Tuning a nanobody against a plasmid stabilization protein

The target is a plasmid stabilization protein from the bacterial family Xanthomonadaceae. The site lies at its C-terminal end, where a loop leads into a short helix and a tail.

Target sequence: MRVYWPPSAHAKPLEIQAYLKEHVPAMAKAVTVALARRALELGHSPAMGRALPRYAPAEVRELLERPYRLIYRVTPTQVDILTVLHYRQLMPSDLTDLQTLSAFGLV

Starting nanobody: QVQLVESGGGLVQAGGSLRLSCAASGSIPRRNLMGWYRQAPGKQRELVATIASDGRAKYADSVKGRFTISRDNAKNTVYLQMNSLKPEDTAVYYCRHFAVVRGNILSYWGQGTQVTVSS

Here is the predicted structure of the unmutated complex.
Amino acid sequence: MRVYWPPSAHAKPLEIQAYLKEHVPAMAKAVTVALARRALELGHSPAMGRALPRYAPAEVRELLERPYRLIYRVTPTQVDILTVLHYRQLMPSDLTDLQTLSAFGLV
Amino acid sequence: QVQLVESGGGLVQAGGSLRLSCAASGSIPRRNLMGWYRQAPGKQRELVATIASDGRAKYADSVKGRFTISRDNAKNTVYLQMNSLKPEDTAVYYCRHFAVVRGNILSYWGQGTQVTVSS
């Protein structure tokens, strides 16, 4: 199954890497590689993350890569990466807010 | 806390134009998102247009090419220029402000302003 990174979602690992490069440079590349590897696993195992029933009927799930979470949506044809959040960040209240905030990089 | 004051609604003939304003005051975070939503009678509230503090904007398909969202960061005010208005644009228009502060999503709504488009 195809794994798609919209531009706003693709920017999130780069923002994390830039922050880490300034503060913990030894870890900056490893985080990006780990997130990319975890996202590729979704291509053959789209149900491996925990379902987030708040966003039903859309199938939205989270996949842990501590301290981050890949937030993604499963469609009939592909996996769409919505964003990457720190595990302590709060989730938006509904799907419209999740989509709007992620498209502008606020989540 | 953010307070939002909307203005500019009214009655207009089809094909006409209106400009909505939404002034934000209070503690306004540097990274924020402002937008316009609308709700027609008997319908769910829908997103119309959104603009980030850096000026990036997105529009609902139903208003693309007719509506333009803009902002003046010095005044903390967002505008919606509505051109080529149609009767189906009739709704209460709401301003909304989003910000992320220390990982929390804060959201505020205006009181709404009525837009009525007659044929």

All structures and binding effects described here are computed predictions rather than measurements. Numbering runs sequentially along each chain, without an antibody scheme. Target residues are always labelled as such, and the rest belong to the nanobody.

At the start, L33, T50, A52, R56 and K58 surround target F104, and R31 hydrogen-bonds to the backbone of target G105. In the CDR3 loop, R96 forms a salt bridge with target D97, while F98 and I105 meet target L101. Each round applies one or more swaps to the reference, meaning the best design so far.

Round 1. Does the G103P variant bind the target more tightly than the starting design?

Result: Yes, it is predicted to bind more tightly, and it becomes the reference. G103 in CDR3 only grazes target Q89 and L90, whereas P103 hydrogen-bonds to both through its backbone. I105 also gains target M91 while losing target V107. Proline restricts backbone motion, so it may hold CDR3 in a shape that suits the target's loop.

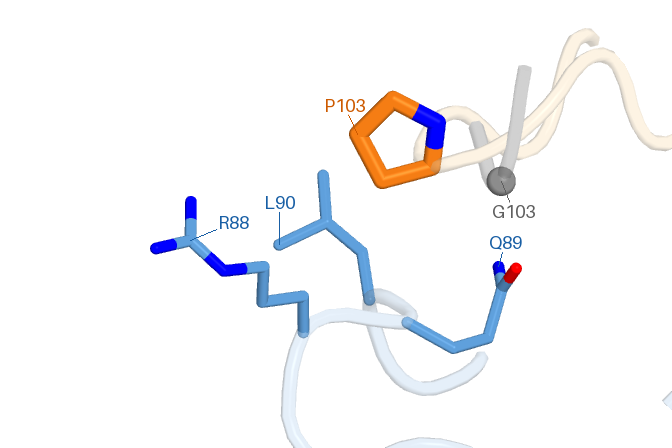
G103P beside target R88, Q89 and L90, with the old side chain gray, the new one orange and target residues blue. In every panel, a dashed line is a polar contact in that particular model; only those that persist from model to model count as bonds in the text.

Round 2. If R31W/A52F were the only difference from the reference, would binding remain the same?

Result: No, predicted binding drops sharply. W31 loses the arginine's hydrogen bond to target G105. F52 keeps the alanine's contact with target F104 and reaches target L106, but P103 loses its backbone bonds. The added bulk may shift how the nanobody sits.

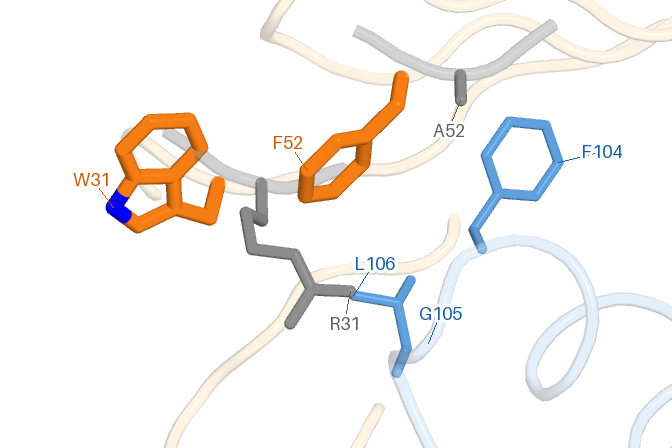
A52F and R31W with target F104, G105 and L106.

Round 3. Is L33G/T50P/R56K/R96H a weaker or stronger partner for the target?

Result: Much weaker, by prediction, with no reliable bound structure. In the reference, L33, T50 and R56 all touch target F104, and R96 pairs with target D97. Glycine removes a hydrophobic side chain and histidine is mostly uncharged, so both patches could suffer.

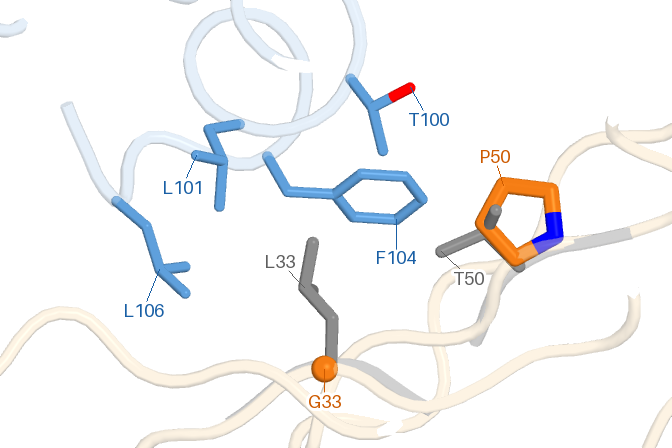
L33G and T50P laid onto the reference pose, with target T100, L101, F104 and L106.

Round 4. Does F98E/I105V bind more tightly than the reference?

Result: No, modelled binding is weaker. F98 rests against target D97 and L101. E98 keeps the leucine contact but puts a negative charge beside the aspartate. Meanwhile, the shorter V105 only skims target M91, P92 and L101, where I105 fits closely. Repulsion and looser packing could each contribute.

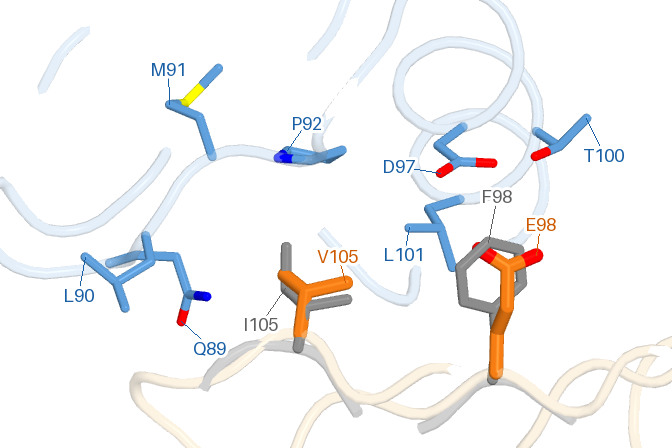
I105V and F98E with target M91, P92, D97, L101 and their neighbours.

Round 5. Would binding stay the same with R31K/T50S/A52P/R102P?

Result: No, it is expected to fall steeply. Position 31 trades its hydrogen bond to target G105 for contact with target L106, and position 102 loses a faint touch on target Q89. S50 and P52 still meet target F104, but R56 lets go of it, and P103 loses its bond to target Q89. The new prolines may distort their loops.

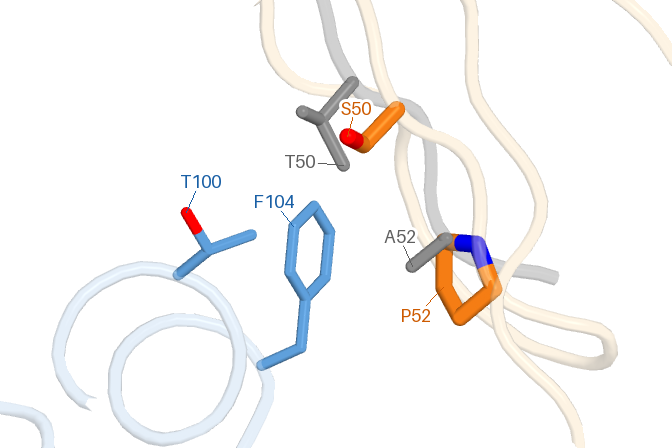
T50S and A52P with target T100 and F104.

Round 6. Does R31N/V100N/R102D/P103V make a weaker or stronger partner?

Result: Far weaker, the prediction suggests. N31 lacks the bond to target G105, polar N100 hardly reaches the valine's partner, target L106, and D102 drifts from target Q89. V103 keeps the backbone bond to target L90 but not to target Q89. The losses span both loop and tail, with no single swap isolated.

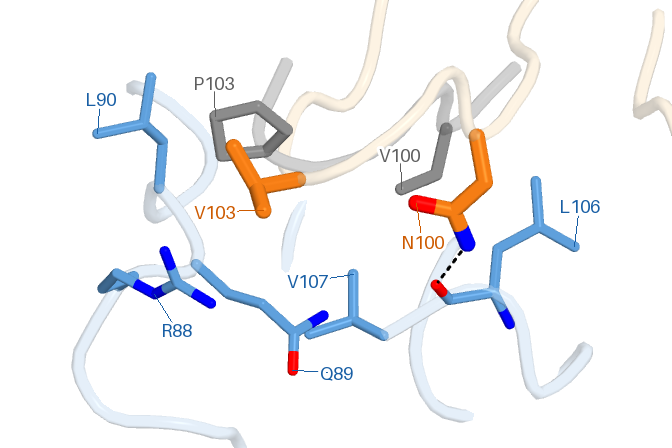
P103V and V100N with target R88, Q89, L90, L106 and V107.

Round 7. Does R96N/A99H/R102L/P103G tighten binding?

Result: No, computed binding is far weaker, and the variant cannot be placed with confidence. In the reference, A99 and R102 touch the target only lightly. Likelier causes are losing the charge that pairs with target D97 and undoing the proline from round 1.

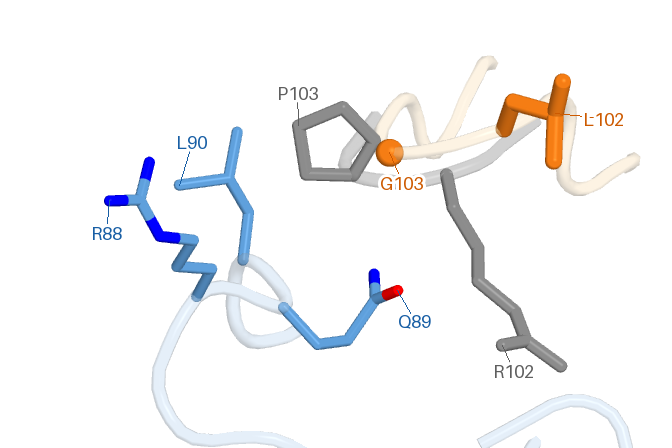
P103G and R102L laid onto the reference pose, with target R88, Q89 and L90.

Round 8. If A99Y were the only change, would binding hold steady?

Result: No, it is predicted to decrease. A99 brushes target L106, while the larger tyrosine finds no lasting contact. I105 moves from target M91 to target V107, hinting at a shift in CDR3, but the contacts do not clearly explain the loss.

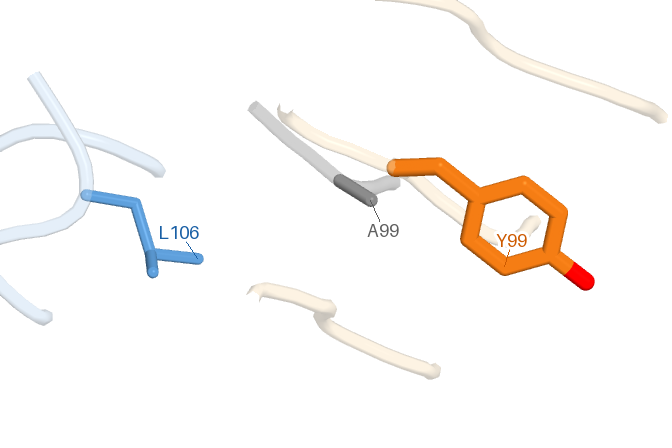
A99Y with target L106.

Round 9. Is R56K/I105K a weaker or stronger partner?

Result: Much weaker in the model, which yields no dependable complex. In the reference, R56 lies against target F104 and bonds to its backbone, while I105 sits among target M91, P92 and L101. Lysine preserves the charge at 56 but introduces one into the oily patch at 105, making that swap the likelier cause.

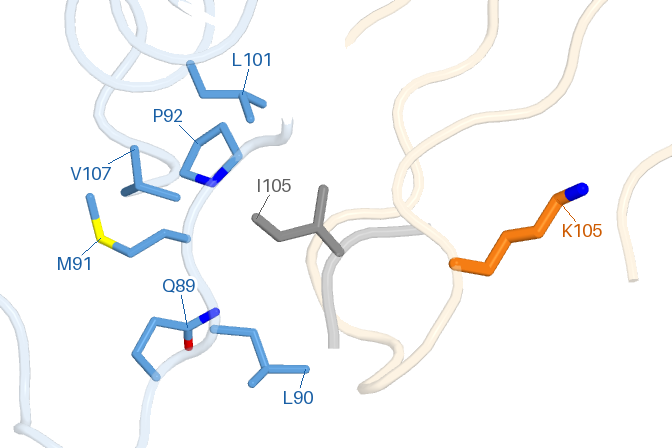
I105K laid onto the reference pose, with target M91, P92, L101 and their neighbours.

Round 10. Does A52G bind more tightly than the reference?

Result: No, predicted binding is far weaker. Without alanine's methyl group, position 52 scarcely reaches target F104, and R56 moves its hydrogen bond from the backbone of target F104 to that of target A103. In this sequence, lost packing or a more flexible CDR2 may be costly.

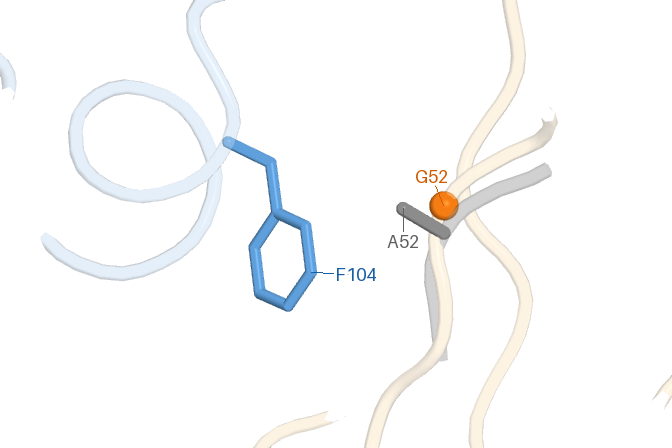
A52G with target F104.

Round 11. Would I105R alone leave binding unchanged?

Result: No, a large decrease is predicted, with no trustworthy bound arrangement. Isoleucine suits the nonpolar surface of target M91, P92 and L101, whereas arginine's charge is costly to take out of water. This supports the suspicion about lysine in round 9.

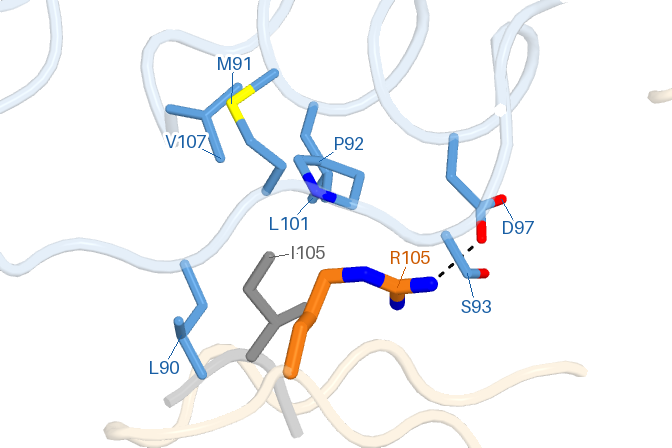
I105R with target M91, P92, D97, L101 and their neighbours.

Round 12. Is L33D a weaker or stronger partner?

Result: Far weaker, by prediction, and its placement is uncertain. L33 nestles against target L101, F104 and L106. Aspartate is shorter and charged, and probably cannot settle among these hydrophobic side chains.

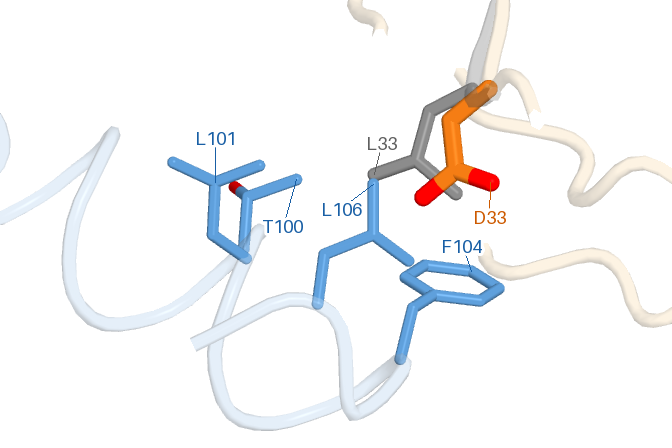
L33D laid onto the reference pose, with target T100, L101, F104 and L106.

Round 13. Does F98L/N104E bind more tightly than the reference, which still carries only G103P?

Result: Yes, modelled binding is tighter, and both swaps carry forward. L98 keeps the contact with target L101 but drops the phenylalanine's contact with target D97. Position 104 stays at the fringe of target Q89 and L90. Elsewhere, L47 gains target T96 and T50 gains target T100. A smaller residue at 98 may let the helix settle closer, though neither swap is tested alone.

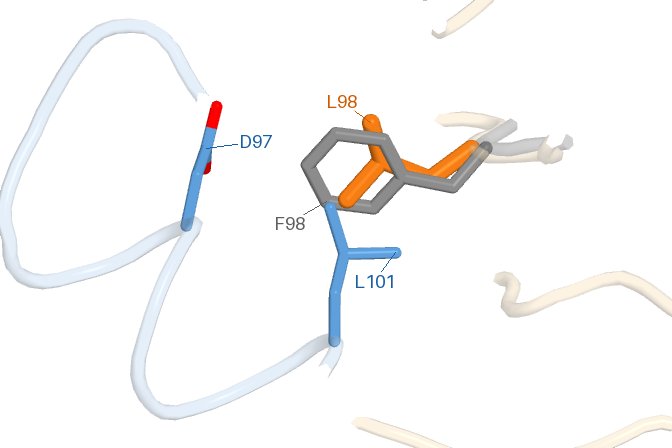
F98L with target D97 and L101.

Round 14. Would binding remain the same with R102K/E104G?

Result: No, it is expected to decrease. K102 avoids the arginine's close approach to positively charged target K12, which might seem helpful. G104, like the glutamate, only grazes target Q89 and L90, and L47 loses target T96. Glycine may loosen CDR3, but the contacts offer little explanation.

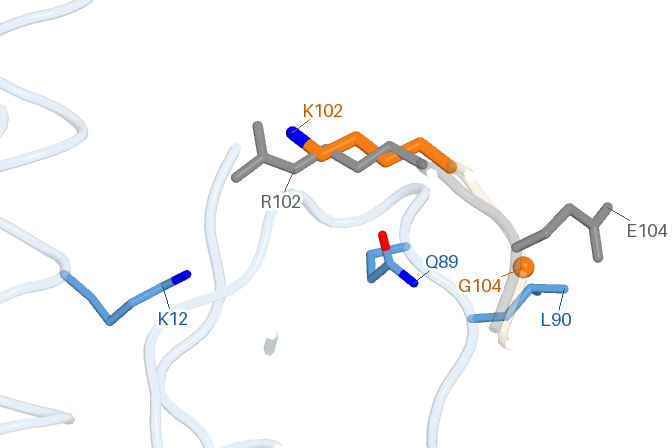
R102K and E104G with target K12, Q89 and L90.

Round 15. Is R31I/P103G a weaker or stronger partner?

Result: Weaker, according to the prediction. Isoleucine cannot replace the arginine's hydrogen bond to target G105, and L33 and T50 lose target T100. G103 retains the backbone bonds to target Q89 and L90, so these do not require proline. Its advantage may lie in stiffness.

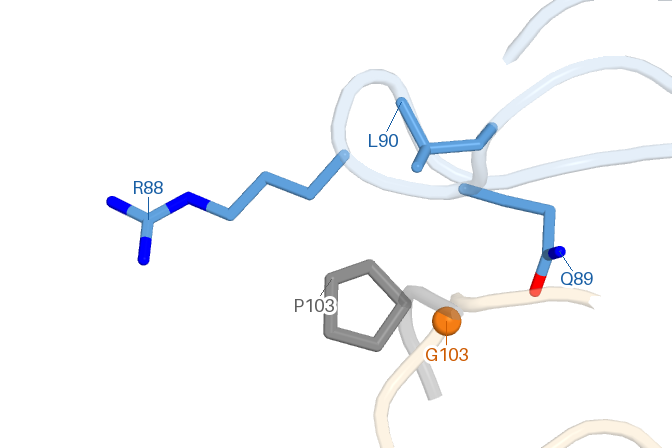
P103G with target R88, Q89 and L90.

Round 16. Does L33I/A52G/L98Q/E104N bind more tightly than the reference?

Result: Yes, tighter binding is predicted, and all four swaps enter the reference. I33 keeps target L101, F104 and L106 but gives up target T100, and position 104 stays peripheral. Q98 still touches target L101, and its neutral, polar tip may suit the surroundings of target D97.

As in round 10, G52 largely leaves target F104, and R56 switches its bond to target A103. A swap that was very costly alone is thus accommodated in new company, for reasons the contacts do not reveal.

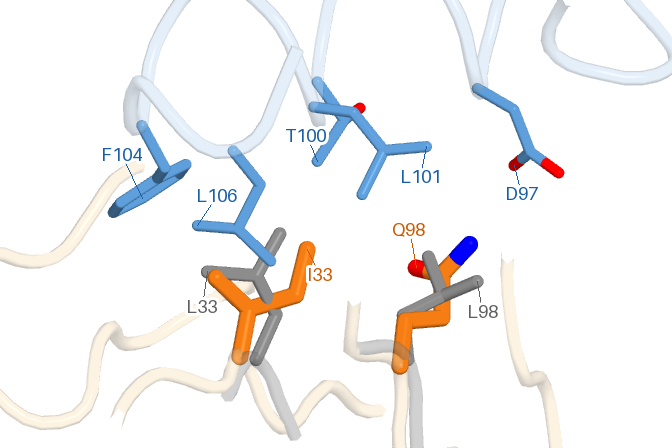
L33I and L98Q with target D97, T100, L101, F104 and L106.

Round 17. If I51P/R96G were the only difference, would binding stay the same?

Result: No, computed binding falls greatly, and no convincing complex emerges. Glycine cannot form the salt bridge to target D97. I51 has little contact with target F104, but proline there could disturb the backbone of CDR2, so either swap may be responsible.

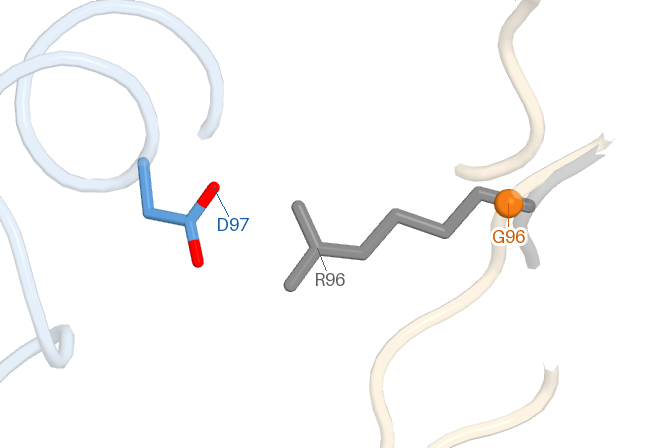
R96G laid onto the reference pose, with target D97.

Round 18. Is R56K/I105L a weaker or stronger partner?

Result: Apparently neither, as predicted binding is about the same, and the reference stays. K56 reproduces the arginine's bond to target A103 and its contact with target F104. L105 keeps target M91 and P92 while losing target L101. Both swaps preserve the original chemistry, which probably explains the tolerance.

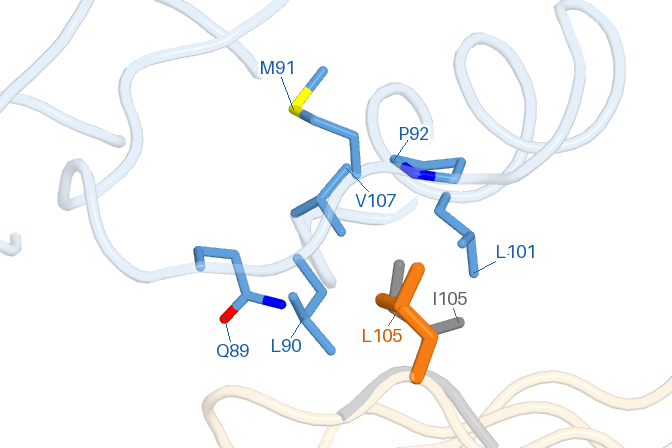
I105L with target M91, P92, L101 and their neighbours.

Round 19. Does I33L bind more tightly than the reference?

Result: No, modelled binding is essentially unchanged, so I33 stays. Leucine keeps target F104 and exchanges target L101 and L106 for target T100. Either hydrophobic side chain seems to serve, suggesting that the gain in round 16 owes more to the other swaps.

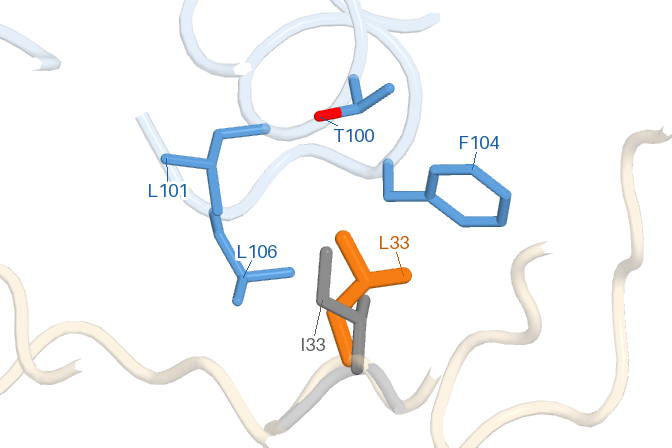
I33L with target T100, L101, F104 and L106.

The best design overall comes from round 16. It differs from the start by L33I/A52G/F98Q/G103P and is predicted to bind far better, with a confidently modelled interface.

Final nanobody: QVQLVESGGGLVQAGGSLRLSCAASGSIPRRNIMGWYRQAPGKQRELVATIGSDGRAKYADSVKGRFTISRDNAKNTVYLQMNSLKPEDTAVYYCRHQAVVRPNILSYWGQGTQVTVSS

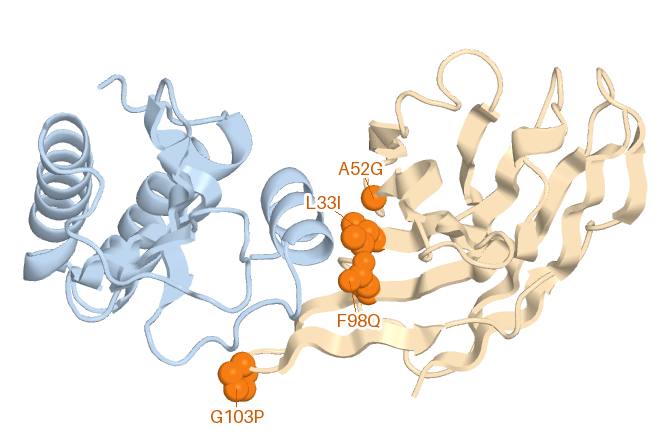
The whole final complex, with the target pale blue, the nanobody pale orange and the side chains that differ from the start as orange spheres.

The predictions favor a binder that covers this target's hydrophobic patches with medium-sized aliphatic side chains. That means isoleucine or leucine at 33 against target F104, and the same at 105 against target M91 and P92. T50, K58 and a long basic residue at 56 also surround target F104, while V100 covers target L106.

Around that core, they favor R96 opposite target D97 and R31 at the backbone of target G105, although both were only ever replaced alongside other swaps. They also favor proline at 103 beside target Q89 and L90, and probably an uncharged residue smaller than phenylalanine at 98. The choice between alanine and glycine at 52 depends on the surrounding sequence.

The clearest things to avoid are aspartate at 33 and a positive charge at 105. The predictions also disfavor tyrosine at 99 and, less certainly, an acid at 98, a shorter side chain at 105 and prolines in CDR2.